# A nanobody against archaeal elongation factor 1-beta

Target, elongation factor 1-beta from Archaea (possibly a single domain): MCVQSVVLRDHKGGMIMGDVAVHVRIMPESTDVDMNAVLEKVKEILGDKLKNAEIKPFVFGLKVVEAIFVVPDEEGVLDQEVEKLSKINGIQNVEVLEVSLV

Starting nanobody (VHH, 125 residues): QVQLQESGGGTVQPGGSLKLSCSAAPELYSRIDMMGWFRQAPGQEREFVAGIMISAGNTYYADSVKGRFTISRDNAMNAVYLQMNSVKAEDTAVYYCAAVLNLRRRGSDGEVDYWGQGTQVTVSS

Computed backbone of the complex, before any changes:
């Protein structure tokens, strides 16, 4: 057994799994999408995972929602949240801008 | 030097059609994340018309043109097009091609990196 492995183990007997902070930009399908409604849906979908979200001006007269949320660094978890966000009515695209260990 | 070149402007009757083109220098086109069209009528601010993400092909439209105008791209020709159908008097303006590089790193600063010189579209009977 490696000394580093012993140091990293928790009470569950496994490696300590960190969390990731995910910064996303949520793009509307047109300039007329109600981005306040989009922001409320983001809050509803992400719940306690959400750390910050706001409506920002963007290129070409668009507005976007930028959000930061935290999830476990586990296979498929980040992608599942992004997929939920992408299904919000009036959204063209969800772009992952940054993923950071926290 | 000219980086974006518009063409296709002119006079068209109400209800008619017109197709605008914007070509980019080849070295520039490969670096563009998003291209689009803005327009400016006399005494008005420049307003967004339509945009396209060059790689992904996602399109965006101002509400005033949605359903009447179509933006497209041709990566082989380093160009984007604006097909204007069912034109109205309100569509009379100088139309400007616009390009944005490094969209991902822009955050909320939102500025256009390159503008074309503009092409006049006049809708008159």
């Amino acid at each position: 057994m490696c000394v580093q492995s012993v140091v990293l183990r928790d009470h569950k007997g496994g490696m300590i799994m960190g969390d990731v902070a995910v910064h996303v930009r949520i793009m509307p399908e047109s300039t007329d999408v109600d981005m306040n409604a989009v922001l409320e849906k983001v809050k509803e979908i992400l719940g306690d995972k959400l750390k910050n979200a706001e409506i920002k001006p963007f290129v070409f007269g668009l507005k976007v929602v930028e959000a930061i949320f935290v999830v476990p660094d586990e296979e498929g978890v980040l992608d599942q949240e992004v997929e939920k966000l992408s299904k919000i009515n009036g959204i063209q695209n969800v772009e992952v801008l940054e993923v950071s260990l926290v | 030097q000219v980086q974006l070149q518009e063409s296709g402007g002119g006079t068209v009757q109400p209800g008619g059609s017109l197709k605008l083109s914007c070509s980019a220098a080849p070295e520039l086109y490969s670096r563009i994340d998003m291209m689009g069209w803005f327009r400016q009528a006399p005494g008005q601010e420049r307003e967004f018309v339509a945009g396209i993400m060059i790689s992904a092909g996602n399109t965006y439209y101002a509400d005033s043109v949605k359903g009447r105008f179509t933006i497209s791209r041709d990566n082989a020709m380093n160009a984007v097009y604006l097909q204007m159908n069912s034109v109205k008097a309100e569509d009379t303006a100088v139309y400007y091609c616009a390009a944005v590089l490094n969209l991902r790193r822009r955050g909320s600063d939102g500025e256009v990196d390159y503008w074309g010189q503009g092409t006049q579209v006049t809708v008159s009977s």

The site lies on the target's strands and adjoining loops. It includes a largely hydrophobic stretch from P57 to L62, a segment from R25 to D32, and a strand carrying Q92, N93, E95 and L97. At the start, binder M34, F38, F48, A98, V100 and V112 surround target F60, while binder Y60 rests on target M27, E29, L62 and Q92.

All structures and binding changes here come from a computational model's assessment of predicted interfaces, and none is measured. Numbering is sequential along each chain and follows no antibody scheme. Every swap is in the binder, and each design is built on and compared with the best design so far.

## CDR3 and CDR1 near target R25 and F60

The first design combines L103A and S108G in CDR3 and is predicted to weaken binding. A103 keeps the leucine's backbone hydrogen bond to target R25 and still touches target F58 and V59. S108 lies against target K56, whereas G108 only grazes target R25, P57 and F58. Binder R104 gains a backbone hydrogen bond to R25, but this may not make up for trimming both side chains. The starting design stays.

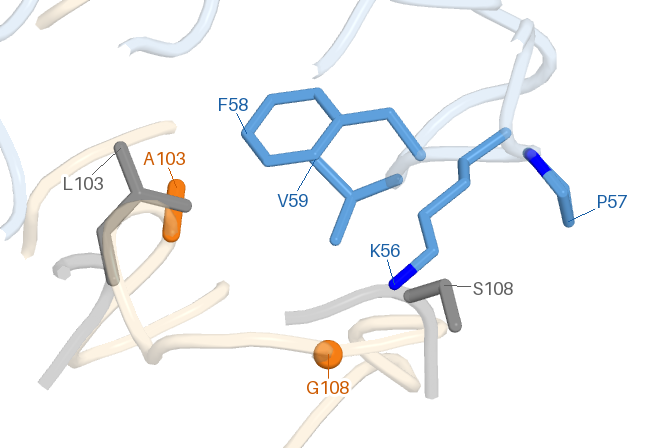
L103A and S108G near target K56, P57, F58 and V59, with old side chains in gray, new ones in orange and target residues in blue. Here and below, any dashes link polar atoms that lie close in one sampled model; the text counts only contacts that most of the models share.

G36E in CDR1 with R104F in CDR3 is predicted to be very harmful. Originally G36 just reaches target F60, and R104 brushes target R25, E95 and L97. The variant cannot be placed on the target with confidence, so its contacts are unknown. A charged glutamate beside a phenyl ring is a plausible problem, though either swap could be responsible.

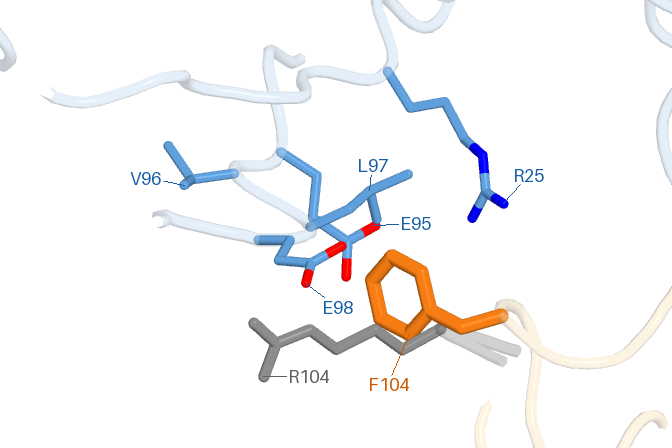
R104F laid onto the earlier design's pose, near target R25, E95 and L97.

Pairing L103V with R104N is predicted to strengthen binding. V103 gives up the backbone hydrogen bond to target R25 but stays against target F58 and V59. N104 hydrogen-bonds to R25, which the arginine only skimmed, and a neutral amide probably suits that positive neighbour better. Hydrogen bonds also appear from the binder's T59 backbone to target Q92, from binder Y60 to target N93, and between the backbones of binder Y61 and target T31. The two swaps share the credit, and both are carried forward.

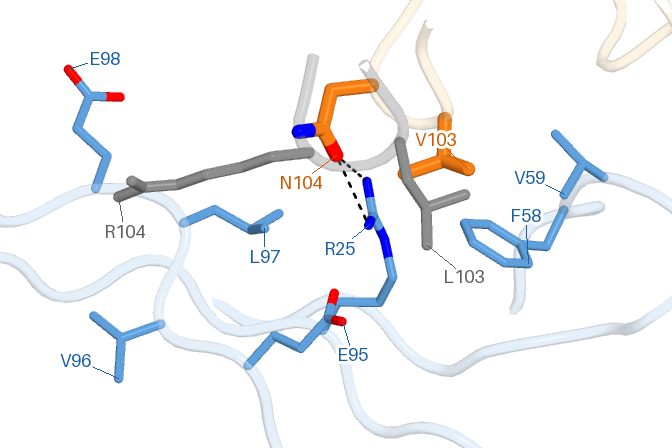
L103V and R104N beside target R25, F58, V59, E95 and L97.

## Around target Q92, R25 and F60

With G36S and the CDR2 swap Y60K, the design underperforms badly in silico. No reliable complex is modelled. Binder Y60 covers target M27, L62 and Q92 and hydrogen-bonds to target N93, a dual role that a flexible, charged lysine is unlikely to fill. The serine may also crowd target F60, so the cause stays open.

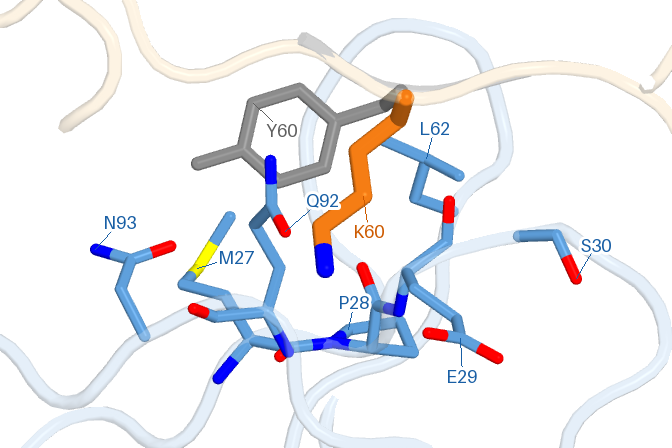
Y60K superimposed on the earlier design's pose, near target M27, L62, Q92 and N93.

N104Y alone is predicted to weaken binding sharply. The tyrosine lies against target R25 and L97, but the asparagine's hydrogen bond to R25 is gone. Since nothing else is swapped, this suggests that a compact polar partner for R25 is worth more here than the added surface of a ring.

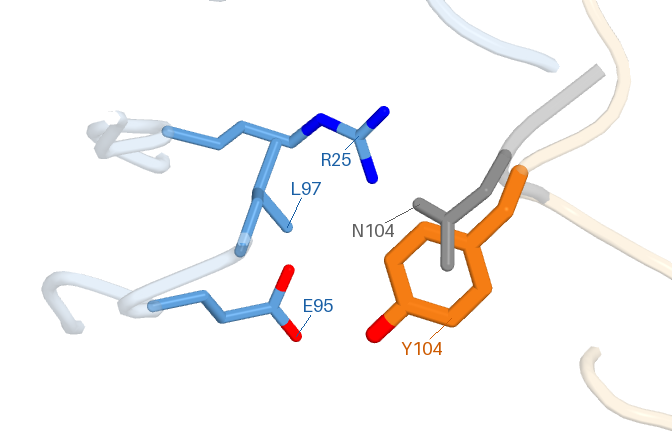
N104Y with target R25, E95 and L97.

Next come G36L and N58H, together predicted to be very harmful. Binder N58, in CDR2, sits at the fringe of target Q92 and N93, and G36 at the fringe of target F60. Both replacements are larger and may not fit, but the model finds no dependable binding mode in which to check this.

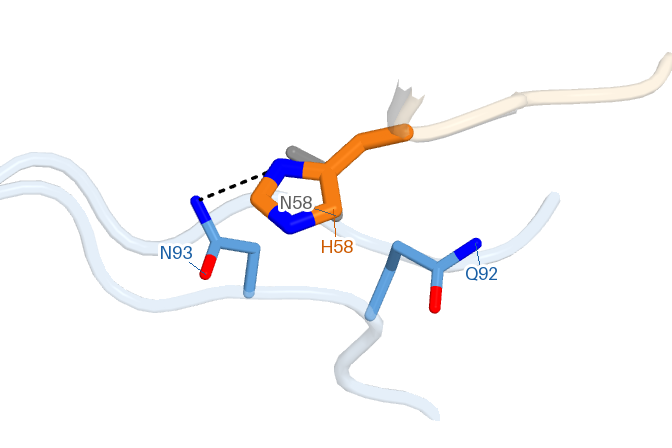
N58H near target Q92 and N93.

The combination of G36D and N104G falls far short of the best design so far in silico. Its placement on the target is again uncertain. Glycine removes the side chain that bonds to target R25, and aspartate introduces a charge near target F60. Acidic, small polar and hydrophobic replacements for G36 have all accompanied large predicted losses. That hints at a need for empty space there, although each comes with a second swap.

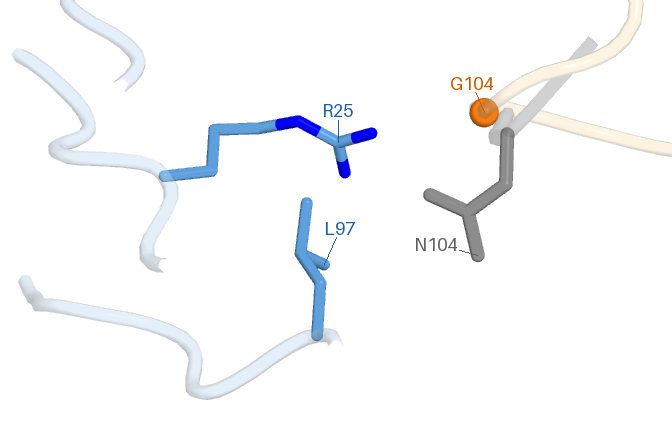
N104G laid onto the earlier design's pose, beside target R25 and L97.

M34V in CDR1 plus V100W in CDR3 is predicted to be harmful. V34 touches target V59 as well as F60, and W100 meets those same two residues, as V100 does. However, the nanobody shifts on the target. Binder M53 settles on target F58 and F60, and binder Y60 also reaches target F60. Meanwhile binder F38 leaves target F60, binder F48 leaves target T31, and the bond from binder Y60 to target N93 breaks. The bulky tryptophan may be displacing the interface, but it is not tested alone.

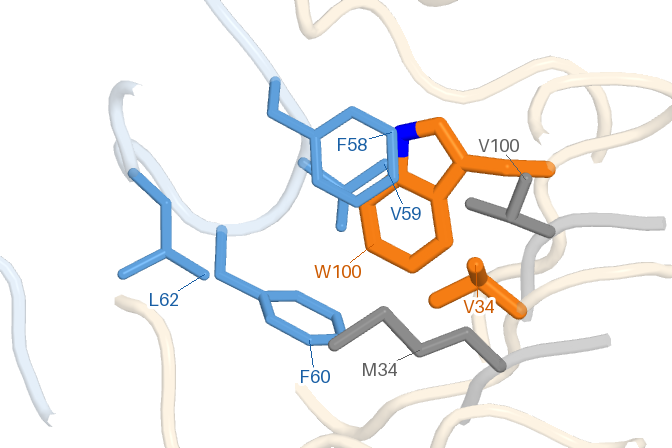
M34V and V100W around target F58, V59, F60 and L62.

## CDR3 near target P57, and CDR2

The single CDR3 swap D109E is predicted to be helpful. The aspartate has no consistent contact with the target, while the glutamate rests against target P57. The charge is unchanged, so the extra methylene probably supplies the reach. Elsewhere, binder K66 gains a hydrogen bond to target S30. E109 joins V103 and N104 in the best design so far.

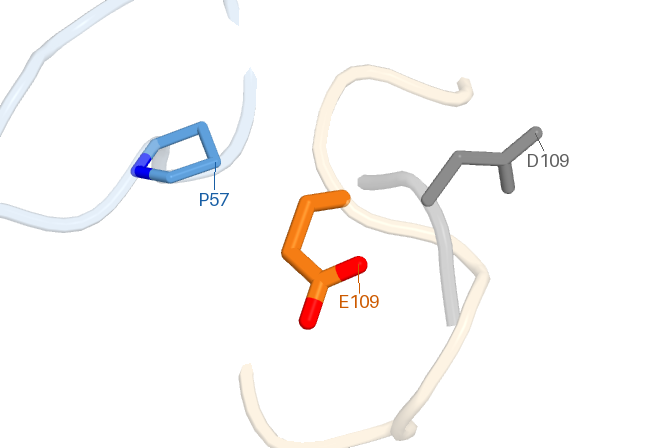
D109E beside target P57.

A design with T59I in CDR2 and the reversal E109D underperforms by a wide margin in silico. Binder I59 retains the backbone hydrogen bond to target Q92, but D109 loses touch with target P57. Binder N58 trades packing against target N93 for a hydrogen bond to it, and binder Y60 loses its own bond to N93. A backbone link between binder Y61 and target E29 also disappears. Undoing a helpful swap probably explains part of the drop, and the isoleucine may unsettle its neighbours.

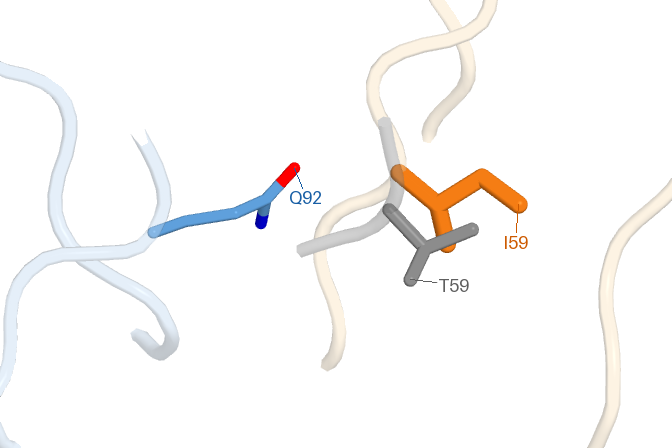
T59I next to target Q92.

V103I together with E109P is predicted to weaken binding greatly. I103 keeps contact with target F58 but loses V59. P109 only glances off target P57 and F58, and binder N58 no longer lies against target N93. Proline is short and restricts the backbone, so it may reshape CDR3, though the isoleucine could contribute too.

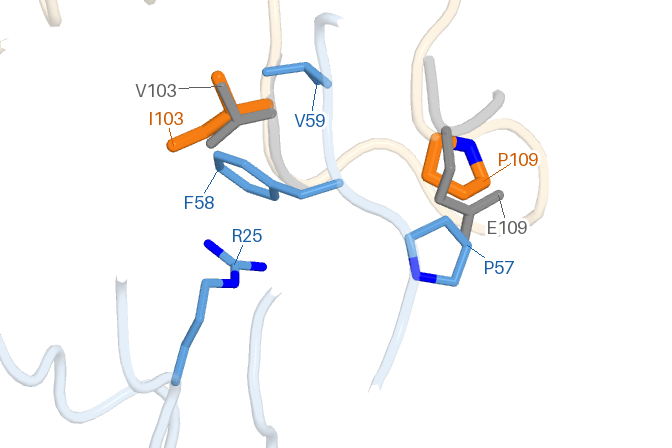
V103I and E109P with target R25, P57, F58 and V59.

The design carrying S55G in CDR2 and R106E in CDR3 outperforms the best design so far in silico. Neither position makes lasting contact with the target before or after, so the contacts do not explain the gain. Altered loop flexibility or overall charge is a possibility. Both swaps are kept.

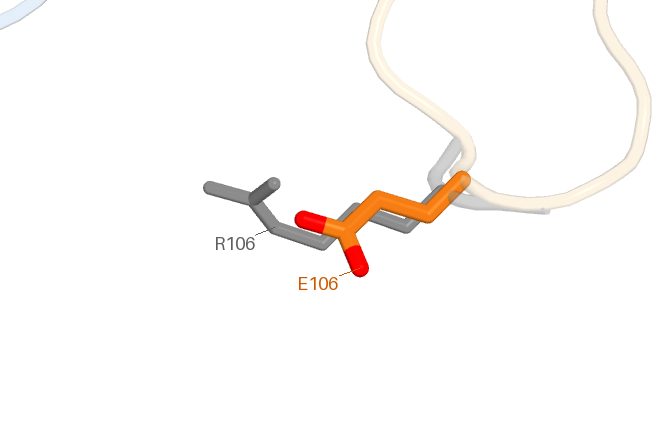
R106E, with no target residue close enough to be drawn.

## The rim of the site, from target E95 to N93

M53S in CDR2 is predicted to be harmless, leaving binding about the same. The methionine only brushes target E95, and the serine makes no regular contact. Binder M34 picks up target F58, while binder F48 loses target L62 and binder A98 loses target F60. This side chain seems to matter little, and M53 is retained.

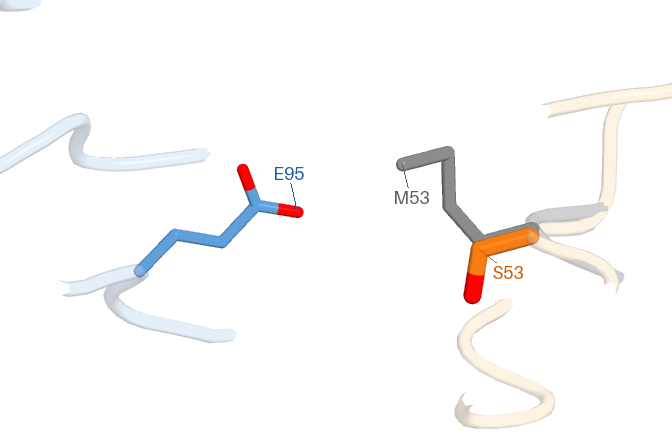
M53S near target E95.

Swapping in M34I and N104D is predicted to weaken binding. I34 touches target V59 in addition to F60, and D104 turns the hydrogen bond with target R25 into a salt bridge. Binder F48, however, loses target L62. The aspartate might pay a price for lying near acidic target E95, or the branched isoleucine might fit less well than methionine. A new salt bridge does not by itself guarantee a better prediction.

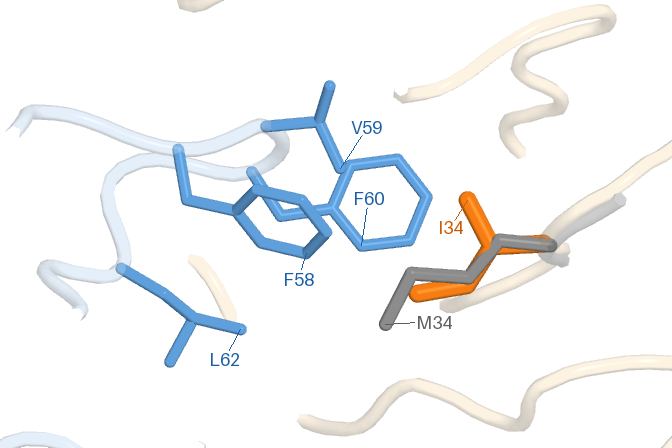
M34I with target F58, V59, F60 and L62.

Y60F combined with N104Y is predicted to be very harmful. Without the hydroxyl, the binder's ring at position 60 stays on target M27 and L62 but loses target Q92 and the hydrogen bond to N93. Y104 leans on target R25 without hydrogen-bonding to it. Binder N58 also parts from target N93, and binder Y61 from the target's E29 backbone. Because N104Y alone already brings a large predicted loss, the cost of Y60F cannot be separated out.

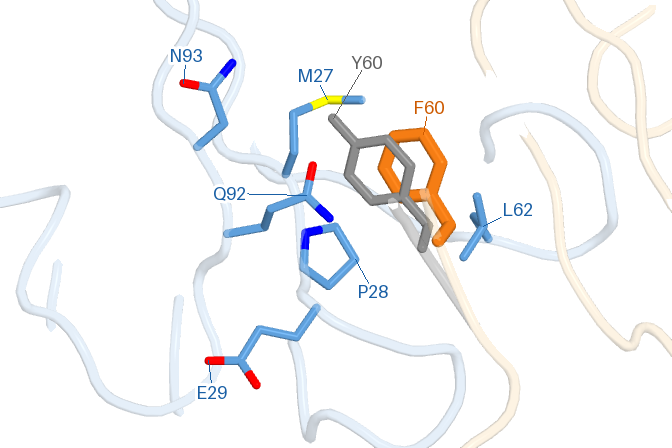
Y60F among target M27, E29, L62, Q92 and N93.

On its own, N58T strongly underperforms in silico. The binder's asparagine sits against target N93, while the threonine touches target Q92 instead. The shorter, branched side chain appears to be a poor substitute beside N93, although this modest change in contacts hardly accounts for so large a drop.

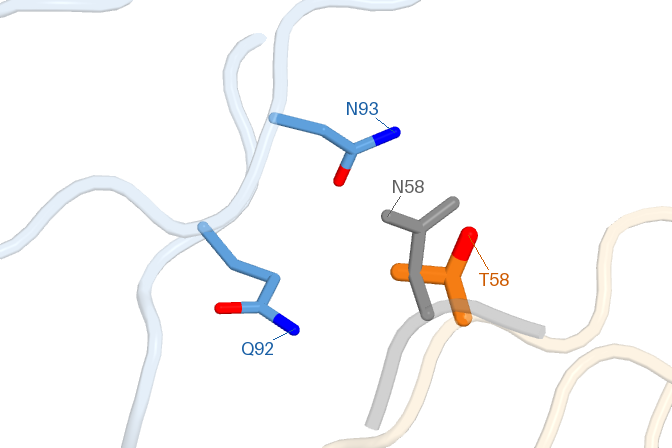
N58T beside target Q92 and N93.

## What the target wants from a binder

The best design overall carries S55G, L103V, R104N, R106E and D109E. It is predicted to bind far more strongly than the starting nanobody, and its interface is modelled with confidence.

Final nanobody: QVQLQESGGGTVQPGGSLKLSCSAAPELYSRIDMMGWFRQAPGQEREFVAGIMIGAGNTYYADSVKGRFTISRDNAMNAVYLQMNSVKAEDTAVYYCAAVLNVNREGSEGEVDYWGQGTQVTVSS

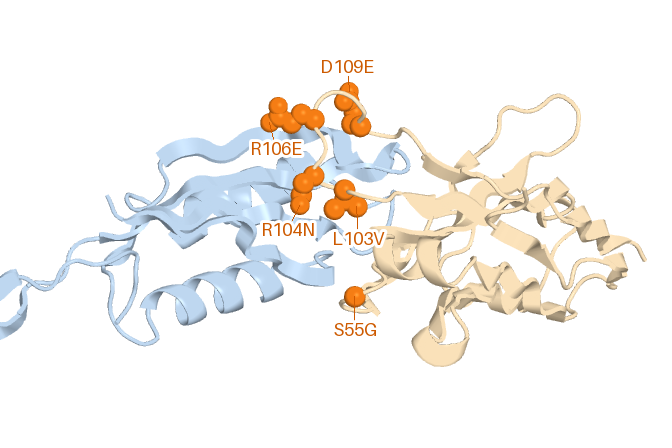
The whole final complex, with the target in pale blue, the binder in pale orange and side chains that differ from the start as orange spheres.

The predictions favor a hydrophobic pocket for target F60, lined by binder M34, F38, F48, A98, V100 and V112, with glycine kept at 36. In CDR3 they favor a compact valine at 103 against target F58 and V59, a neutral asparagine at 104 to hydrogen-bond with target R25, and a glutamate at 109 long enough to reach target P57.

In CDR2, the preferred arrangement has binder N58 against target N93 and the binder's T59 backbone bonded to target Q92. Binder Y60 supplies both a ring for target M27 and L62 and a hydrogen bond to N93. The framework holds the target's E29 to D32 loop through backbone bonds from Y61 and D63, and through K66, which forms salt bridges with target E29 and D32.

The clearest things to avoid, each predicted to be very harmful alone, are tyrosine at binder position 104 and threonine at 58. Evidence from paired swaps also counts against any side chain at 36, tryptophan at 100, branched residues at 34, proline at 109 and replacing binder Y60.